Substitutions in a helical minibinder against an Aspergillus fungal N-terminal domain-containing protein

The starting design was a 74-residue minibinder that laid two helices against a helical face of the target, an Aspergillus fungal N-terminal domain-containing protein. All structures here were modeled, and the effects on binding are estimates that no experiment has tested.

Target sequence: MSGIEIVGVVAAALQIAELGSRVSVKLCTLCHRTRHADTILSGLSKEVALTCNVMRQLGASLKEDKDAHLYSAEACSTAETVLDECQKVFDEINKIIDVSTRSTFRRVALVLAEARRDSSLTVLRSNLEKMKSTMLLMLNVIIYAGQLRK

Starting binder sequence: GKKEKKEKREKAIKLKKQNEKIVERLESQLEELRKLSSSGGSDVIKENMKAIEDLLPLVKNRIKMLDKAIKELS

Folding the sequences together gives this model.
């Protein structure tokens, strides 16, 4: 029963939310530079932002107080697993779009065309949607448990 | 003991430094978004700025909590 501490979950949630924020800003900048919103690219940007907002809410809702031991070790372990998977997805998006802001429009277009051909961005967006849904369920459970502790 | 207290203090210092880097990155992201906004604002830019502005207080509060813990362990 080696514990997953709530401190670790809060730390991971905030750290990975910042990573996702960087990815979302890069996507936003890319959309701005091309002057035409790509539906796939803008949809991915929105999904990253929504996922980061759920991570922020998770980090804000978990209490690091004397009652922290009342959070299930299994719930904390599940939260860390989902957060780690989100980090992997953010890292993969970053690799696909890791184009210097000084790079030419042609290089950006080539990277996006290859990613569209492979369906990589669609799969990554779908994975984020699943992880976000899981975190929302956990957040609802945490909020409900907090109301019962009153 | 003394060895356990020193280890906890070193962990807290490391975590504080990590959170300070997070604040720096978030502030840099806000500056980048402000530059984009001056050349043509959009709802996506505003949404990203709001998300960062909501996240910053949470990270800054953790730095304050870690500062307190470090002092208590000194």
């Amino acid at each position: 029963m080696s514990g997953i501490e709530i401190v670790g979950v809060v730390a991971a949630a905030l750290q990975i939310a910042e990573l996702g924020s960087r990815v979302s800003v890069k996507l936003c900048t890319l959309c701005h530079r091309t002057r035409h919103a790509d539906t796939i690219l803008s949809g991915l940007s929105k999904e990253v932002a929504l996922t980061c907002n759920v991570m922020r809410q998770l980090g804000a809702s978990l209490k690091e107080d004397k009652d922290a031991h009342l959070y299930s070790a299994e719930a904390c372990s599940t939260a860390e697993t989902v957060l780690d998977e989100c980090q992997k997805v953010f890292d993969e998006i970053n690799k696909i779009i890791d184009v210097s802001t000084r790079s030419t429009f042609r290089r950006v277009a080539l990277v996006l065309a290859e990613a569209r051909r492979d369906s990589s961005l669609t799969v990554l967006r779908s994975n984020l949607e699943k992880m976000k849904s899981t975190m929302l369920l956990m957040l609802n459970v945490i909020i409900y448990a907090g109301q019962l502790r009153k | 003991g003394k060895k356990e207290k020193k280890e906890k203090r070193e962990k807290a210092i490391k975590l504080k430094k990590q959170n300070e880097k997070i604040v720096e990155r978030l502030e840099s992201q806000l500056e980048e978004l402000r530059k984009l906004s001056s050349s043509g604002g959009s709802d996506v830019i505003k949404e990203n700025m709001k998300a960062i502005e909501d996240l910053l207080p949470l990270v800054k509060n953790r730095i304050k909590m870690l500062d307190k813990a470090i002092k208590e362990l000194s």

Binder helix 1 ran along the target from Q15 to H32, with binder R25 forming a salt bridge to target E18 and binder Q29 hydrogen-bonding to target E18 and S21. Helix 2 ran back from target C28 toward V10 and also reached target R56, A60 and E64. Each design below was made from the running best and compared with it.

Design 1, N48H in helix 2, came out far behind in the prediction. Binder N48 had hydrogen-bonded to target S24, whereas the histidine variant could not be placed reliably on the target. The site may suit a small amide better than a ring.

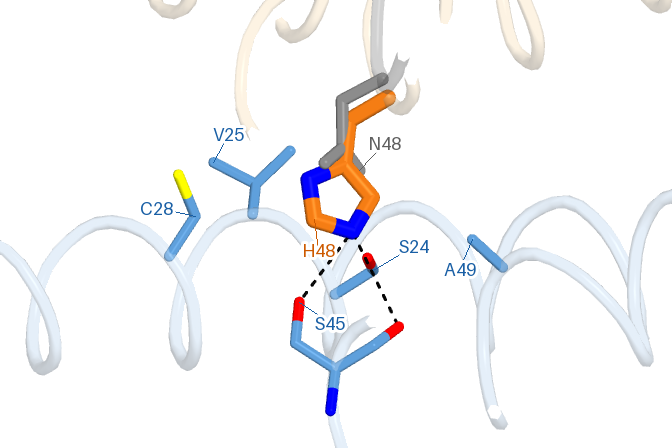
N48H near target S24, V25, C28, S45 and A49, with the old side chain gray, the new one orange and target residues blue. Only one of the repeated predictions is pictured each time, with dashes for its possible hydrogen bonds; the discussion ignores those that don't recur across predictions.

Design 2, G40H in the loop between the helices, was computed to be highly unfavorable. The glycine had only grazed target H32, and the variant's placement was uncertain. The turn may depend on the backbone freedom of glycine.

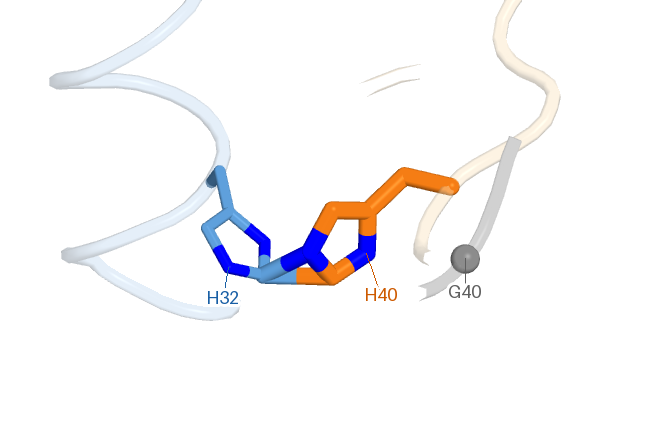
G40H beside target H32.

Design 3 combined L33N, L36M, D54N and L55F and ranked far lower. The three leucines had rested on target V25, on T29 and H32, and on A17 and E18, respectively, while binder D54 lay against target R56. No dependable complex emerged, and the loss could not be assigned to one substitution.

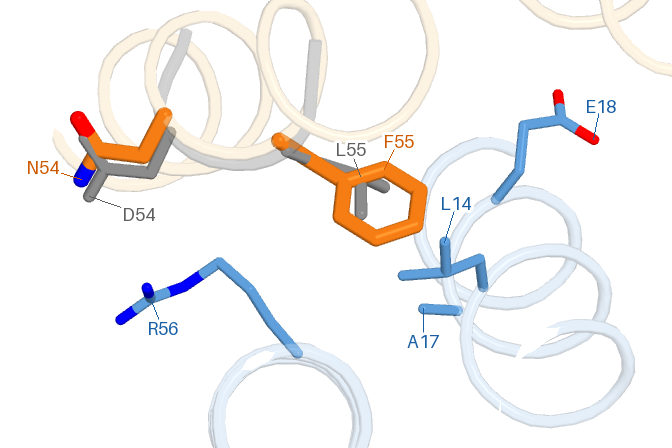
L55F and D54N, laid onto the earlier design's pose, with target L14, A17, E18 and R56.

In design 4, I22Y, L36Y, L55Y and L58M together were predicted to diminish binding sharply. Binder I22 had contacted target Q15 and E18, and binder L58 had sat among target L14, R56 and A60. Three new aromatic rings may have crowded the helices, but the model settled on no arrangement in which to check this.

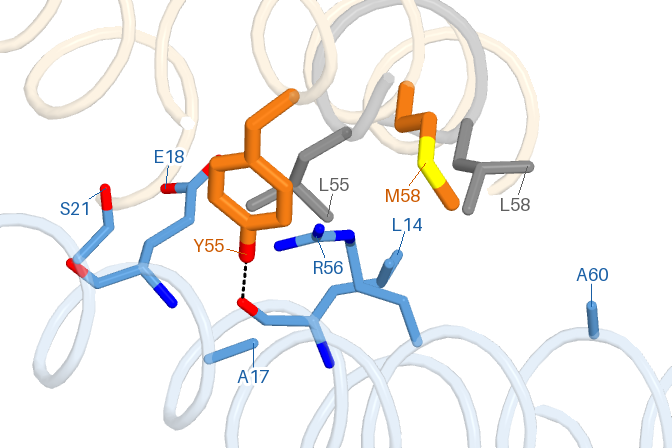
L55Y and L58M with target L14, A17, E18, S21, R56 and A60.

Design 5, K8N in helix 1, was predicted to be very harmful. The lysine had made no consistent contact with the target, so the contacts do not explain why the variant lacked a credible binding mode. The starting pose may have been easily disturbed, which argues for caution in reading such failures chemically.

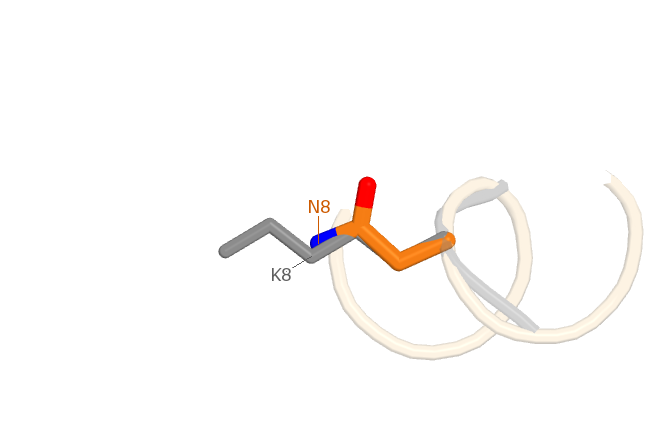
K8N, laid onto the earlier design's pose, with no target residue close enough to be drawn.

With I52M in helix 2, design 6 fell far behind in the prediction. The isoleucine had only brushed target S21 and V25, and the methionine variant found no well-defined position. Such slight contacts say little about the cause.

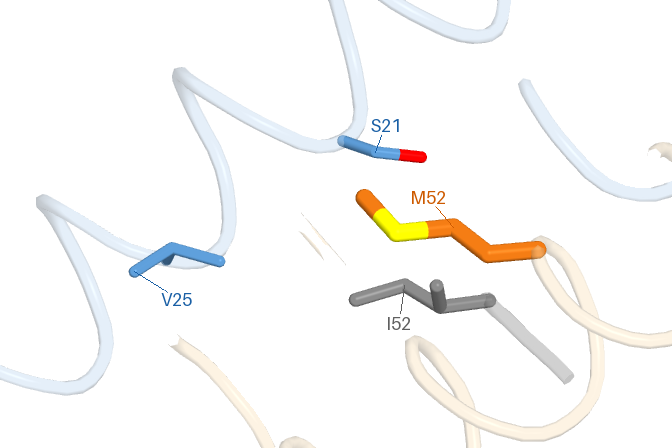
I52M near target S21 and V25.

Design 7, L36N in helix 1, ranked much lower. The leucine had covered target T29 and H32, and a shorter, polar amide would plausibly cover them less well. The modeled complex was again unreliable, leaving the starting design as the running best.

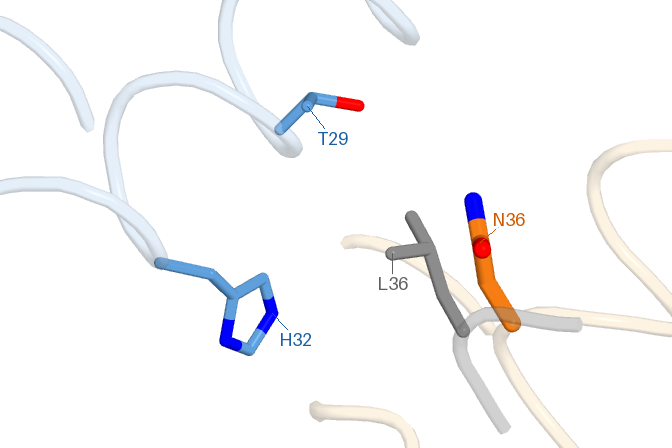
L36N with target T29 and H32.

Design 8, R62F in helix 2, was predicted to boost binding. The arginine had lain against target V10 and L14 and formed a salt bridge with target E64. Phenylalanine gave up that bridge but contacted target V7, V10, A11 and L14, a nonpolar patch that probably suits a ring better than a charged group. Binder K8 also came to rest on target I4, and binder V59 on target L14. This became the running best.

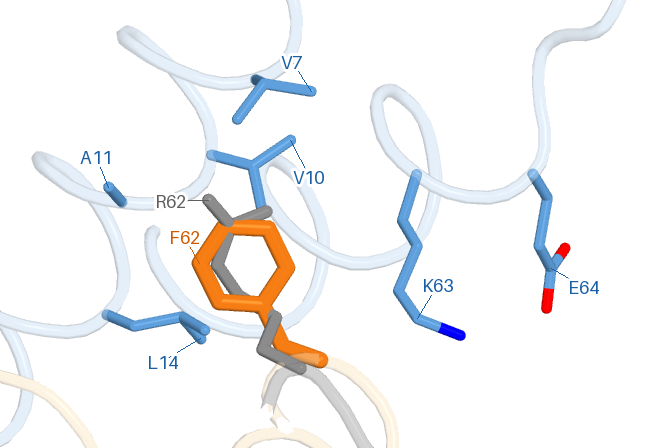
R62F with target V7, V10, A11, L14, K63 and E64.

Design 9 introduced E4S, G40D, I52F and F62Q and was computed to be strongly unfavorable. Binder E4 had no regular partner on the target, and G40 and I52 had only marginal ones. Removing the ring from the nonpolar patch was a plausible cause, although the variant could not be positioned with confidence and the other substitutions may have contributed.

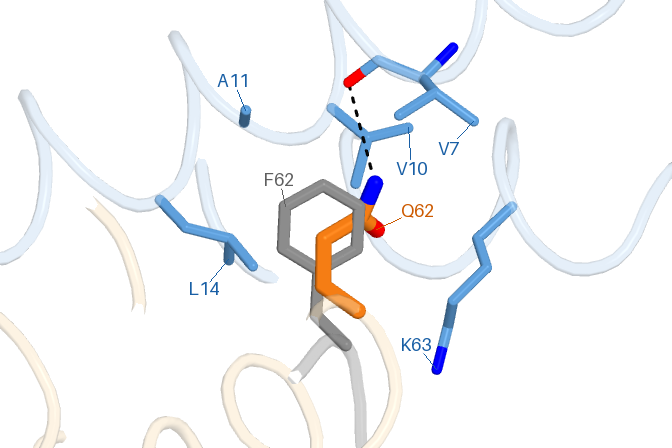
F62Q with target V7, V10, A11, L14 and K63.

Design 10, R25H in helix 1, came out far behind in the prediction. Histidine still touched target E18, with a hydrogen bond replacing the salt bridge, but no longer reached target R22. That also removed a close approach of two positive charges, so the contacts do not readily explain a drop this large.

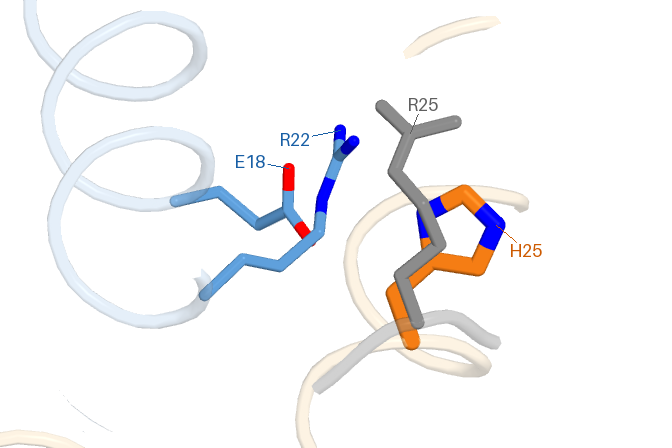
R25H with target E18 and R22.

For design 11, L33E in helix 1, the predicted effect was severely harmful. The leucine had leaned on target V25, and no trustworthy pose was obtained with glutamate. Placing a carboxylate against this nonpolar side chain probably costs hydration with little in return.

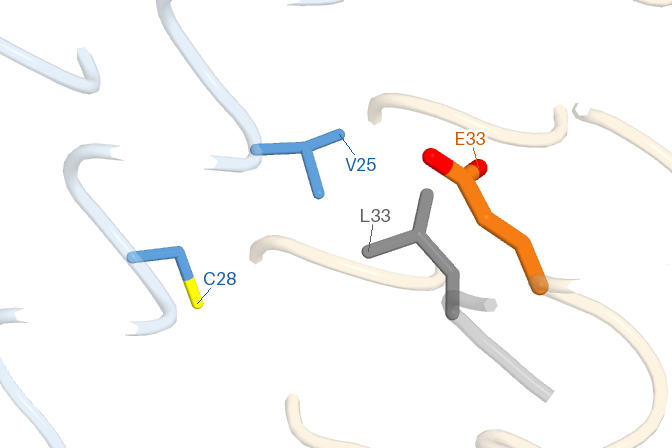
L33E near target V25 and C28.

Design 12, carrying N19M, R25T, L36T and V44P, ranked far lower. Binder M19 reached target A11, L14 and Q15, where asparagine had only skimmed L14, and binder P44 stayed on target C28. However, binder T25 touched target E18 without a salt bridge, and binder T36 no longer engaged the target. Hydrogen bonds from binder Q29 to target E18 and from binder S39 to target H32 also disappeared. Helix 1 may have loosened, though no single substitution could be blamed.

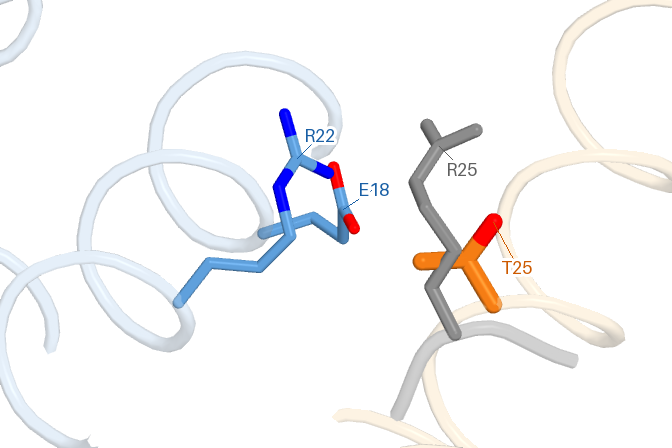
R25T with target E18 and R22.

Design 13, E47F in helix 2, was predicted to be helpful. Glutamate had scarcely reached target K46, whereas phenylalanine lay across target K46, A49 and L50. The methyl group, leucine side chain and lysine stem presumably offered a second patch for a hydrophobic residue. Binder D43 gained a salt bridge to target K46, and binder V44 a contact with target S42. The running best now carried R62F and E47F.

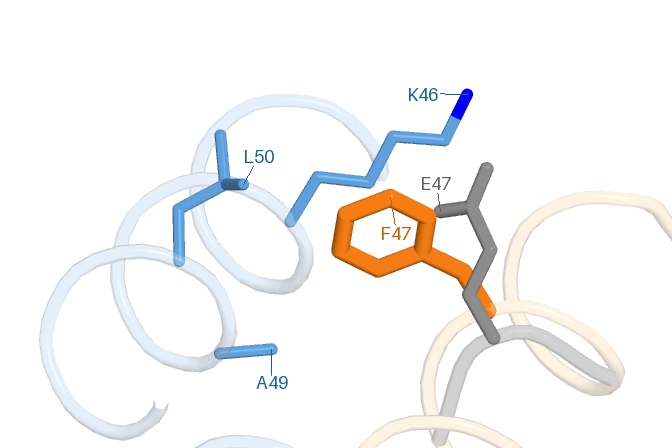
E47F with target K46, A49 and L50.

Design 14 brought together R25S, Q29L, I45V and F47L and came out ahead in the prediction. Binder S25 hydrogen-bonded to target E18 and avoided the like-charge approach to target R22, showing that the salt bridge was dispensable in this combination. Binder L29 lost the glutamine's hydrogen bonds but kept contact with target S21, R22 and V25. Binder V45 remained on target C28, and binder L47 covered the same residues as phenylalanine.

Elsewhere, binder V44 shifted from target S42 to S45, binder I52 settled on target S21 and binder F62 reached target K63, while binder S39 lost its hydrogen bond to target H32. Smaller side chains may have let the helices sit more snugly, but their effects were not separated. All four substitutions passed into the running best.

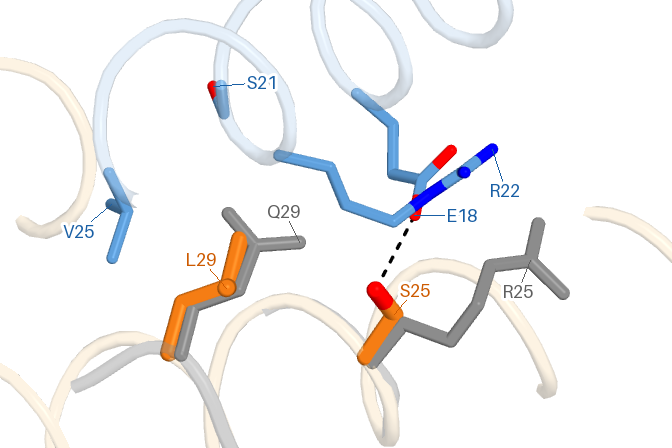
Q29L and R25S with target E18, S21, R22 and V25.

Design 15, with K8E, E32R, V44S and L55T, was computed to be unfavorable. Binder E8 still touched target I4, and binder R32, like the glutamate before it, stayed peripheral. Binder S44 and T55 formed hydrogen bonds to target S45 and R56 but lost contact with target C28 and A17, respectively. Binder I52, D54 and L58 also lost contacts. The new polar bonds apparently did not repay the lost packing.

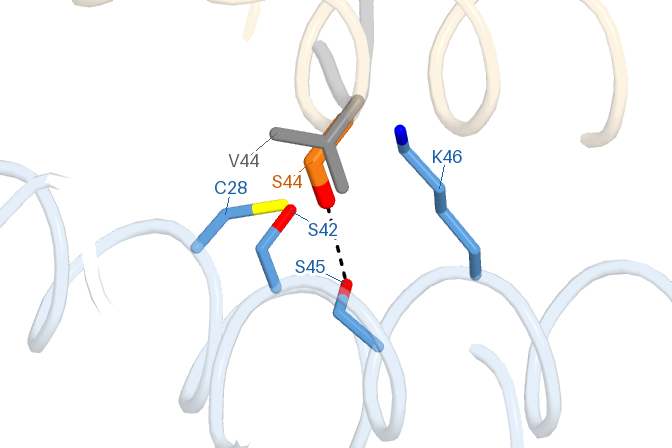
V44S with target C28, S42, S45 and K46.

Design 16, L33I, was predicted to be harmless, ranking about level with the running best. Isoleucine left target V25 and only grazed C28, and the contacts of binder I52 with target S21 and binder F62 with target K63 lapsed. Nonpolar character may matter more here than exact shape. The substitution was not kept.

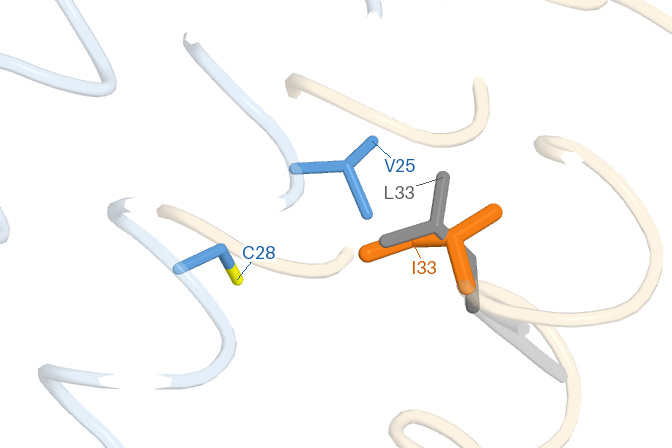
L33I near target V25 and C28.

Design 14 was the best overall. It differed from the start by R25S, Q29L, I45V, E47L and R62F, ranked far higher, and had a confidently predicted interface.

Final binder sequence: GKKEKKEKREKAIKLKKQNEKIVESLESLLEELRKLSSSGGSDVVKLNMKAIEDLLPLVKNFIKMLDKAIKELS

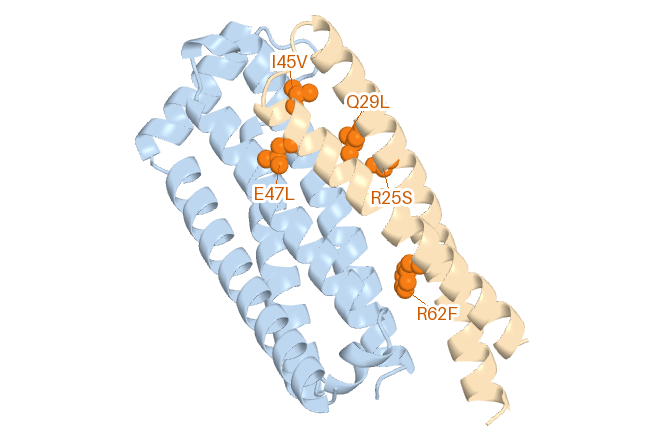
The final complex, with the target pale blue, the binder pale orange and side chains that differ from the start as orange spheres.

The predictions favored hydrophobic coverage of two target patches: phenylalanine at binder position 62 over V7, V10, A11 and L14, and leucine or phenylalanine at position 47 over K46, A49 and L50. These positions had the clearest support, since each improved through a single substitution. Aliphatic residues at binder positions 22, 26, 29, 33, 36, 44, 45, 52, 55 and 58 carried much of the remaining interface, although most were never varied alone. The favored design also kept binder G40 in the turn and small polar side chains at 25 and 48, facing target E18 and target S24 and S45, respectively.

The predictions weighed against histidine at binder positions 25, 40 and 48, glutamate at 33, asparagine at 36 and, for unclear reasons, asparagine at 8 and methionine at 52. Combinations that put aromatic rings at 55, or traded nonpolar packing for hydrogen bonds at 44 and 55, were also disfavored.